# Fitting a minibinder to the mixed surface of Immunity protein 26

The site on Immunity protein 26, from Paenibacillaceae, mixes two kinds of chemistry. Aromatic and aliphatic side chains offer surfaces to cover, but acidic and basic groups lie among them. A binder has to exclude water from the former without leaving the latter buried and unpaired.

Target sequence: MGISKKNRRKIIRQGKVFYWYVNPDYDDAGKIKVHILSEDKKFIVAYEIGQVSRMGKSPYLVVIGQEFNGYSLQRTGYIRAWTPAWDDFPATPLLVGKIIDWCYSEKQEIVLVDWKGELISGV

Starting design, a helical minibinder of 91 residues: SEGLTPEEREQEGELISMANVLADFLGYDYESEEEPNEMIDVIVELMRRNPALADVMARLYRTDPRFRAKFSSPRKRRYFRRLMAKWRASQ

Predicted structure:
């Protein structure tokens, strides 16, 4: 079943409208993720909730869309970037707002990681 | 699958995850036939950056009932067909 209008949540941040929803990802071990889309469709991210307390590694955000301040996605459109350690369980409008604000913030450094959560060596 | 390195299998998983997210957003209950066109254009651009995404989405539509369920109405199936047609025309 696709995401119906009644099942998507709406939040206004940065003067823009965003839609978000939470689903288990059955193709990624059933991890529960929050997904966020801007109304103009240029911002698309996914975040596994509950990373901060249970992984022993820095939490990360998956960036799919074109908009992410401090990094160009012109070749791949799928990156994993370390995030601040938010209070990330459960998924709440507050968490969603923090994700959006951080994604648009001026960042000094973007740290990319692989699927294991380890730094990408560039090889 | 057989013949893929561990890294290639993980890249495949990333494409599948990406495809599922994009399909969720394409399968929204849009109010008009034209409203999904912006989402279609975004997905086509992502496919241009990584053509393997298009192959994965086509395969999932053919083989994965959970993926097809995102397009359970005739209207939503038209959105998916319109996406794939636009991708093919851009080749």
């Amino acid at each position: 079943m696709g995401i119906s209008k009644k099942n998507r949540r709406k939040i206004i941040r940065q003067g823009k409208v965003f839609y978000w929803y939470v689903n288990p990802d059955y193709d990624d071990a059933g991890k529960i993720k929050v997904h966020i889309l801007s109304e103009d469709k240029k911002f698309i991210v996914a975040y596994e909730i509950g990373q901060v307390s249970r992984m022993g590694k820095s939490p990360y955000l998956v960036v799919i869309g074109q908009e992410f301040n401090g990094y160009s996605l012109q070749r791949t459109g799928y990156i994993r970037a370390w995030t601040p350690a938010w209070d990330d369980f459960p998924a709440t409008p507050l968490l969603v707002g923090k994700i959006i604000d951080w994604c648009y913030s001026e960042k000094q450094e973007i740290v990319l990681v692989d699927w294991k959560g380890e730094l990408i060596s560039g090889v | 699958s057989e013949g893929l390195t561990p890294e290639e299998r993980e890249q495949e998983g990333e494409l599948i995850s990406m495809a599922n997210v994009l399909a969720d957003f394409l399968g929204y209950d849009y109010e008009s036939e034209e409203e999904p066109n912006e989402m279609i254009d975004v997905i086509v651009e992502l496919m241009r950056r990584n053509p393997a995404l298009a192959d994965v989405m086509a395969r999932l539509y053919r083989t994965d009932p959970r993926f097809r369920a995102k397009f359970s109405s005739p209207r939503k199936r038209r959105y998916f067909r319109r996406l794939m047609a636009k991708w093919r025309a851009s080749q």

Every structure and binding effect here is a computer prediction, not a measurement. Each step makes substitutions in the working design, the best binder so far, and is judged against it. Residues belong to the binder unless labelled as the target's.

## 1. Y79→N

The binder bearing Y79→N is predicted to engage the target more tightly than the starting design does. Position 79, in helix 5, makes no steady target contact with either side chain, so local contacts do not explain the gain. Elsewhere, Y28 now rests on target Y19 and Y30 on target K41, possibly an indirect effect. This variant becomes the working design.

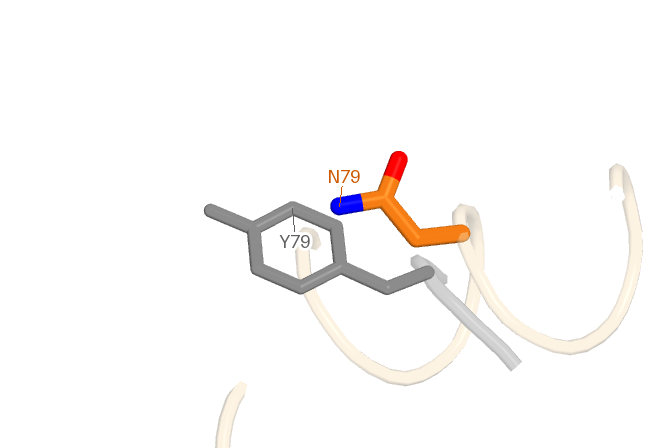
Y79→N, with the old side chain gray and the new one orange; target residues, blue in close-ups, are too distant to appear. These views use one predicted model apiece and draw its polar contacts as dashes; the text counts only contacts that most of the models share.

## 2. E14→Y / L46→Q

In silico, E14→Y / L46→Q should lower affinity sharply. In helix 1, E14 lies against target Y78 and forms a salt bridge with target R80. Tyrosine keeps Y78 and reaches target W115, but gives up the charge pair. Q46, in helix 2, sits closer against target I64 than leucine does, bringing a polar group to a greasy residue. The pose shifts, and either substitution could be responsible. Neither is kept.

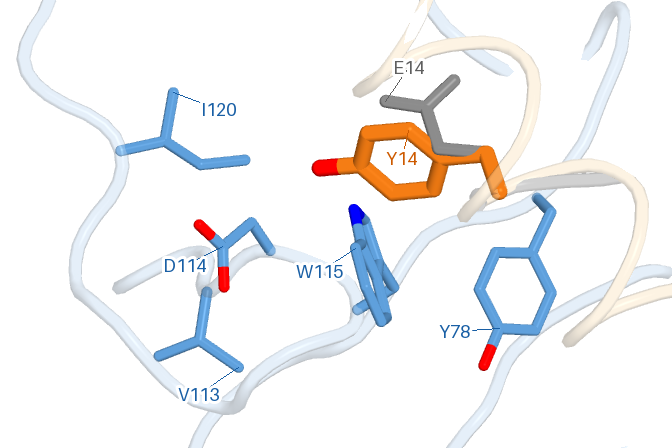
E14→Y near target Y78 and W115, with the old binder overlaid on the new pose.

## 3. Y28→F

Predicted affinity after Y28→F is essentially unchanged. In the loop after helix 1, phenylalanine covers target I3, R8 and Y19 as tyrosine does, and adds target Y21, while F25 loses target I3. The hydroxyl appears dispensable. With no clear gain, Y28 stays.

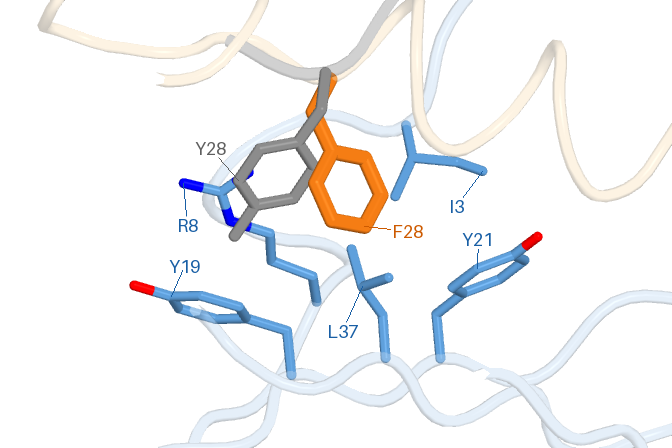
Y28→F among target I3, R8, Y19 and Y21.

## 4. E38→D

Relative to the working design, E38→D reduces predicted binding. The shorter acid in helix 2 still pairs with target K41, but Y30 loses that lysine and Y28 loses target Y19. Making the same salt bridge with less reach may pull the neighboring loop out of place. E38 is retained.

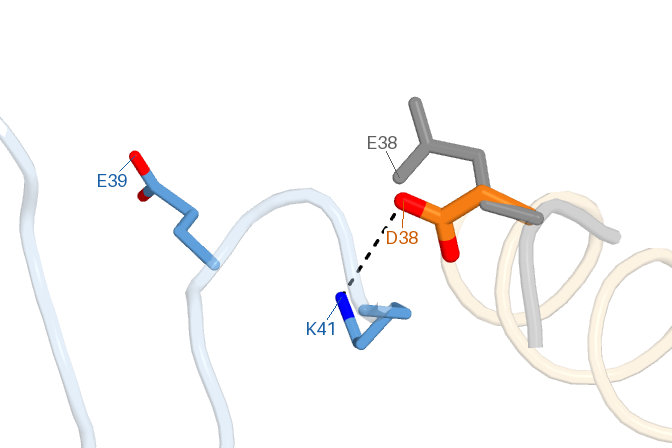
E38→D beside target E39 and K41.

## 5. E14→K / E35→R

The binder bearing E14→K / E35→R is expected to engage the target far less tightly. Both substitutions reverse a charge. K14 puts a positive group beside target R80, where glutamate makes a salt bridge. In helix 2, R35 turns a repulsion from target E39 into a salt bridge, but forfeits the one with target K41. The new pairing evidently cannot offset the combined cost, and both glutamates stay.

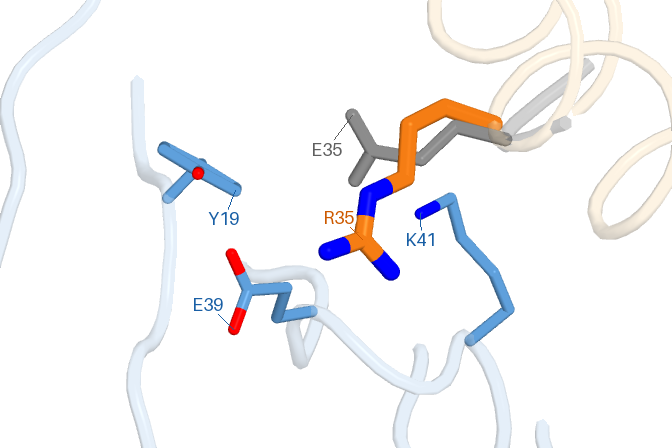
E35→R near target Y19, E39 and K41.

## 6. E10→D / V21→T

In silico, E10→D / V21→T should raise affinity. Both positions lie in helix 1. D10 preserves the salt bridge to target R80 and the contact with target W115. Threonine, close to valine in shape, still fits against target H35 and I64, and its hydroxyl adds a hydrogen bond to the histidine. That bond is a plausible source of the gain, although neither substitution is tested alone. Both join N79 in the working design.

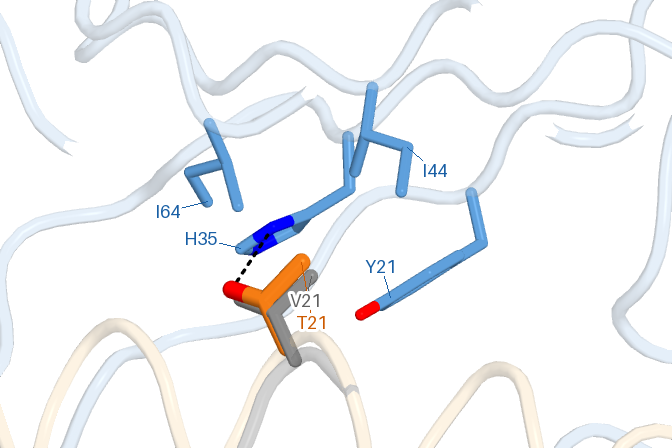
V21→T among target Y21, H35, I44 and I64.

## 7. Y30→N / V42→Q

Modelled affinity after Y30→N / V42→Q is greatly reduced. The loop residue Y30 spreads over target Y19, L37 and K41, whereas asparagine only grazes target R8. In helix 2, Q42 loosens the contact that valine makes with target K41. The pose shifts, and contacts along helix 1 are lost too. Removing nonpolar surface at both positions probably undermines the fit, so the pair is dropped.

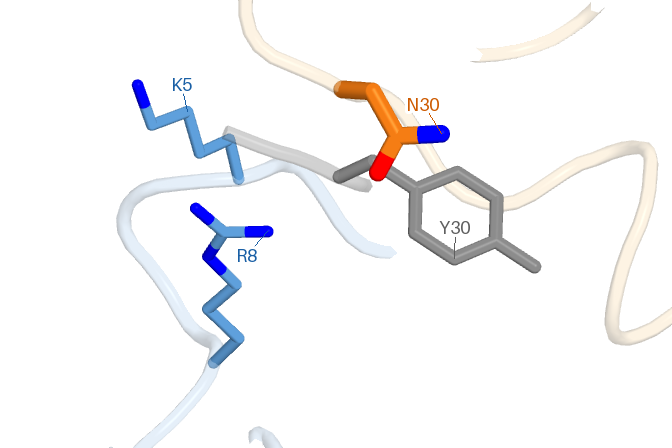
Y30→N near target K5 and R8, with the old binder overlaid on the new pose.

## 8. D24→E / E38→A

Compared with the working design, D24→E / E38→A cuts predicted binding severely. D24, in helix 1, touches target I3 and hydrogen-bonds to target Y21; the longer glutamate merely leans on Y21. Alanine at 38 cannot form the salt bridge to target K41. Each substitution removes a polar interaction, and their shares of the loss cannot be separated. Neither is carried forward.

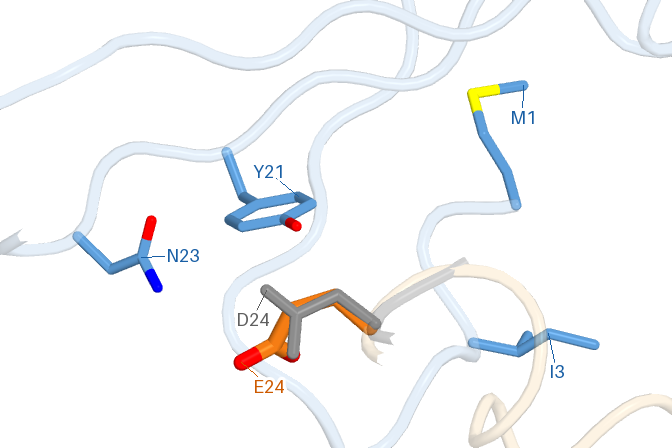
D24→E near target M1, I3, Y21 and N23.

## 9. E31→I / L46→Y

The binder bearing E31→I / L46→Y is predicted to hold the target much more weakly. Isoleucine removes the loop's salt bridge from position 31 to target R8, although E35 picks up that arginine. The bulky Y46 brushes target I44, I64, G65 and Q66 without settling on any. T21 also loses its hydrogen bond to target H35, suggesting a wider disturbance. The pair is discarded.

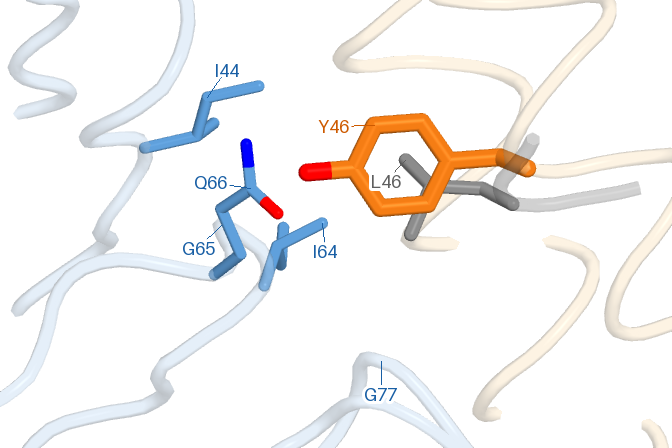
L46→Y near target I44, I64, G65, Q66 and G77.

## 10. E35→D

In silico, E35→D should lower affinity substantially. In the current working design, E35 hydrogen-bonds to target Y19 and pairs with target K41, despite the nearby target E39. Aspartate makes no steady contact, and Y28 and Y30 lose their holds on target Y19 and K41, respectively. Since the charge is the same, the missing methylene group points to reach as the requirement. E35 stays.

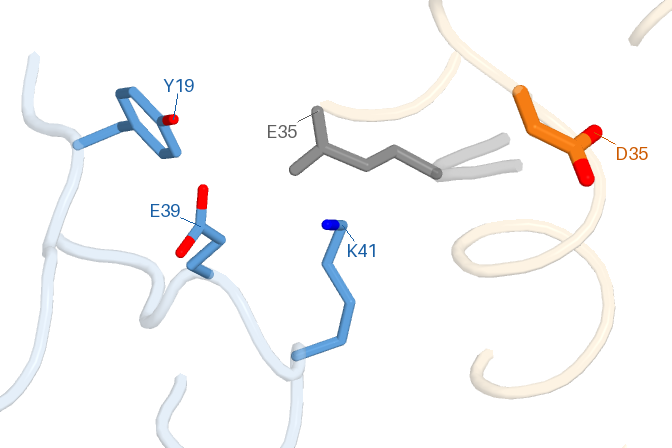
E35→D near target Y19, E39 and K41.

## 11. Y28→M

Computed affinity after Y28→M is about the same. Methionine gives up target I3 but still lies along target R8 and Y19, while Y30 slips off target L37. A long, flexible side chain can apparently stand in for the ring. The working design keeps its tyrosine.

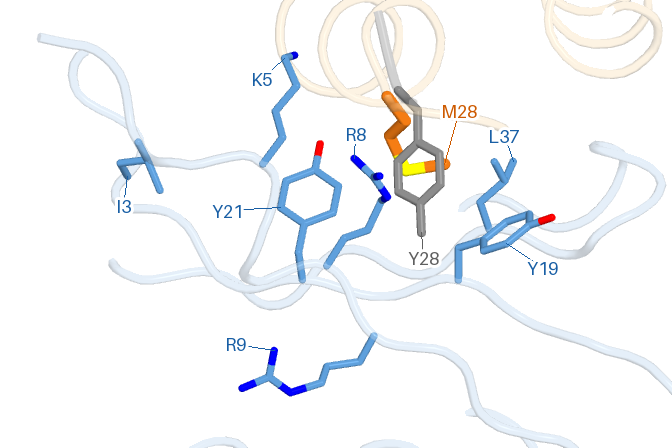
Y28→M with target I3, R8, Y19 and their neighbors.

## 12. E14→S / Y28→G

Against the working design, E14→S / Y28→G weakens predicted binding. Serine stays on target Y78 but replaces the salt bridge to target R80 with a hydrogen bond. Glycine leaves target R8 and Y19 uncovered at position 28. New contacts from D24 to target I3 and from D29 to target K5 do not appear to compensate. Both substitutions are set aside.

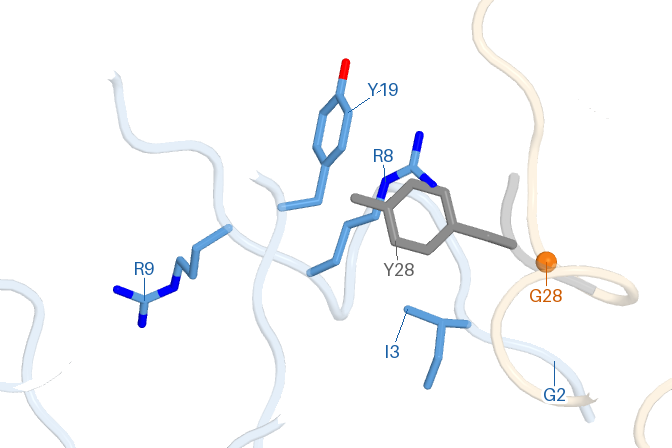
Y28→G near target G2, I3, R8, R9 and Y19.

## 13. D24→E / M39→A

The binder bearing D24→E / M39→A is expected to engage the target less tightly. In a shifted pose, E24 finds a salt bridge with target K33 and a hydrogen bond with target H35. However, alanine removes the packing of helix 2 residue M39 against target L37 and K41, and D10 loses its salt bridge to target R80. Attractive new contacts can accompany a poorer overall fit. The working design is unchanged.

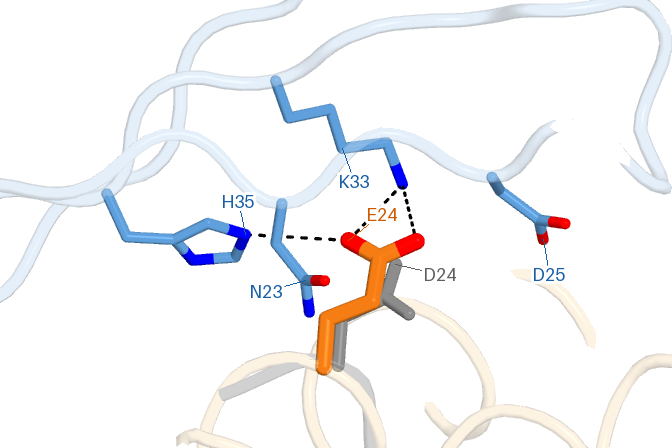
D24→E near target N23, D25, K33 and H35, with the old binder overlaid on the new pose.

## 14. E45→N / R66→H

In silico, E45→N / R66→H should lower affinity markedly. Position 45, in helix 2, has no steady target contact before or after. R66, in helix 4, pairs with target D27, whereas the shorter, largely neutral histidine rests on target Y26 instead. The lost salt bridge is the more visible explanation, but an indirect effect of N45 remains possible. Neither is adopted.

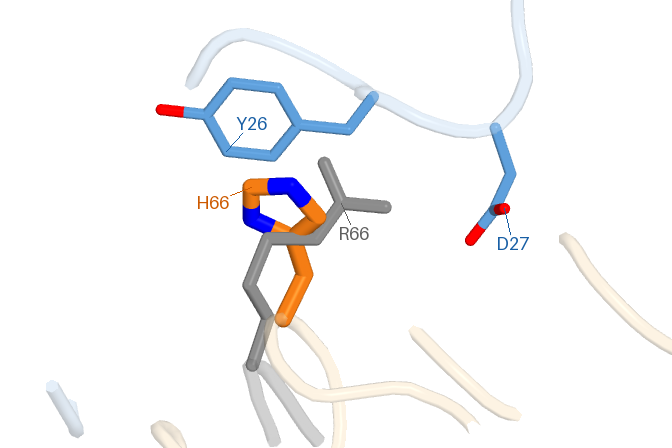
R66→H beside target Y26 and D27.

## 15. Y28→I

Predicted affinity after Y28→I is reduced. Isoleucine keeps target R8 but loses target I3 and Y19. The tolerated phenylalanine and methionine both reach Y19, so hydrophobicity alone seems insufficient: this shorter, branched side chain probably cannot span the patch. Y28 remains.

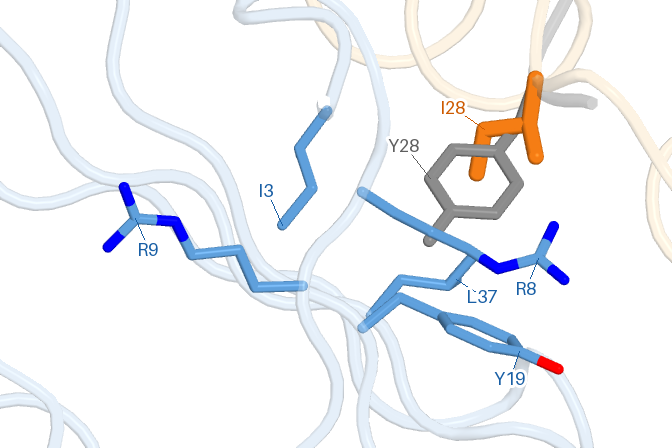
Y28→I near target I3, R8, Y19 and L37.

## 16. S17→H / L46→A

Relative to the working design, S17→H / L46→A greatly weakens modelled binding. The small S17, in helix 1, hydrogen-bonds to target D25 and K33. Histidine instead meets target R80 and W115 in a shifted pose, and D10 loses its salt bridge to R80. A46 gives up leucine's light contact with target I64 and G77. Crowding at 17 or lost support at 46 could move the helix. Neither substitution is kept.

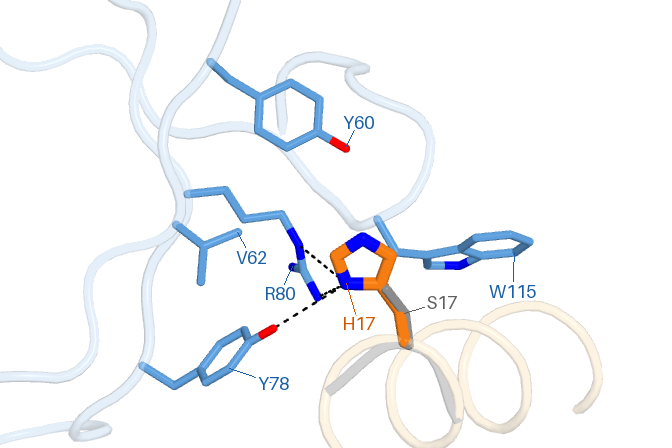
S17→H near target Y78, R80 and W115, with the old binder overlaid on the new pose.

## 17. D29→Y

The binder bearing D29→Y is predicted to engage the target far less tightly. The backbone hydrogen bond from this loop position to target R8 disappears, and the tyrosine lies against target K41. T21 also loses target H35, and D24 no longer packs against target Y21. The ring may rearrange the loop enough to unseat helix 1. D29 is retained.

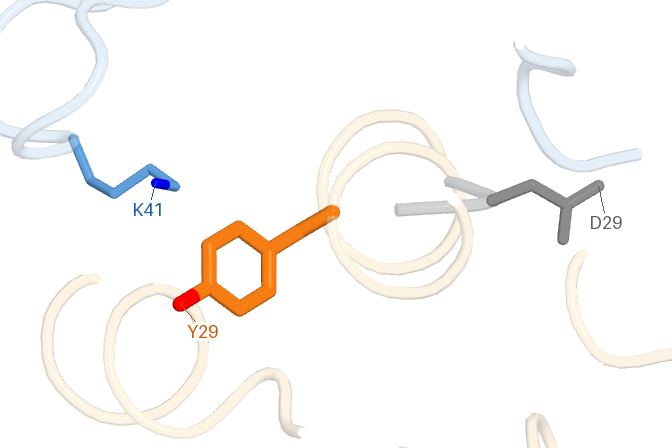
D29→Y beside target K41.

## What this target wants from a binder

The best design is the one from step 6, carrying E10→D / V21→T / Y79→N. Its predicted binding is far better than that of the starting design, and its interface is modelled with confidence.

Final sequence: SEGLTPEERDQEGELISMANTLADFLGYDYESEEEPNEMIDVIVELMRRNPALADVMARLYRTDPRFRAKFSSPRKRRNFRRLMAKWRASQ

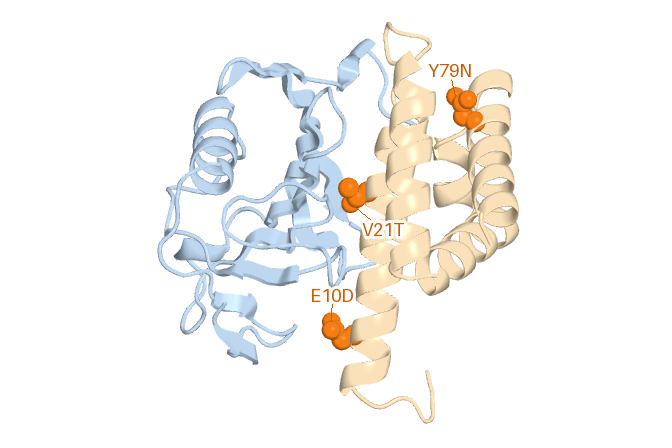
The final complex, with the target pale blue, the binder pale orange and the side chains that differ from the start as orange spheres.

Along helix 1, the predictions favor acids at 10 and 14 facing target R80, and compact hydrogen-bonding residues at 17, 21 and 24 for target D25 and K33, H35, and Y21, respectively. Between them, M18 and F25 cover the surface around target I64, Y78 and L37.

In the following loop, they favor an aromatic or long nonpolar residue at 28 that reaches target R8 and Y19, aspartate at 29, tyrosine at 30 and an acid at 31 for target R8. Target K41 is best served by full-length glutamates at 35 and 38, with nonpolar support from M39 and V42. R66 complements target D27, and every variant replacing L46 fares much worse. Many of these preferences rest on paired substitutions and are therefore tentative.

The clearest warnings come from single substitutions: the predictions disfavor shortening the acids at 35 or 38, isoleucine at 28 and tyrosine at 29. Paired substitutions add caution against reversing charges or trading an established contact for a new one that comes with a shifted pose.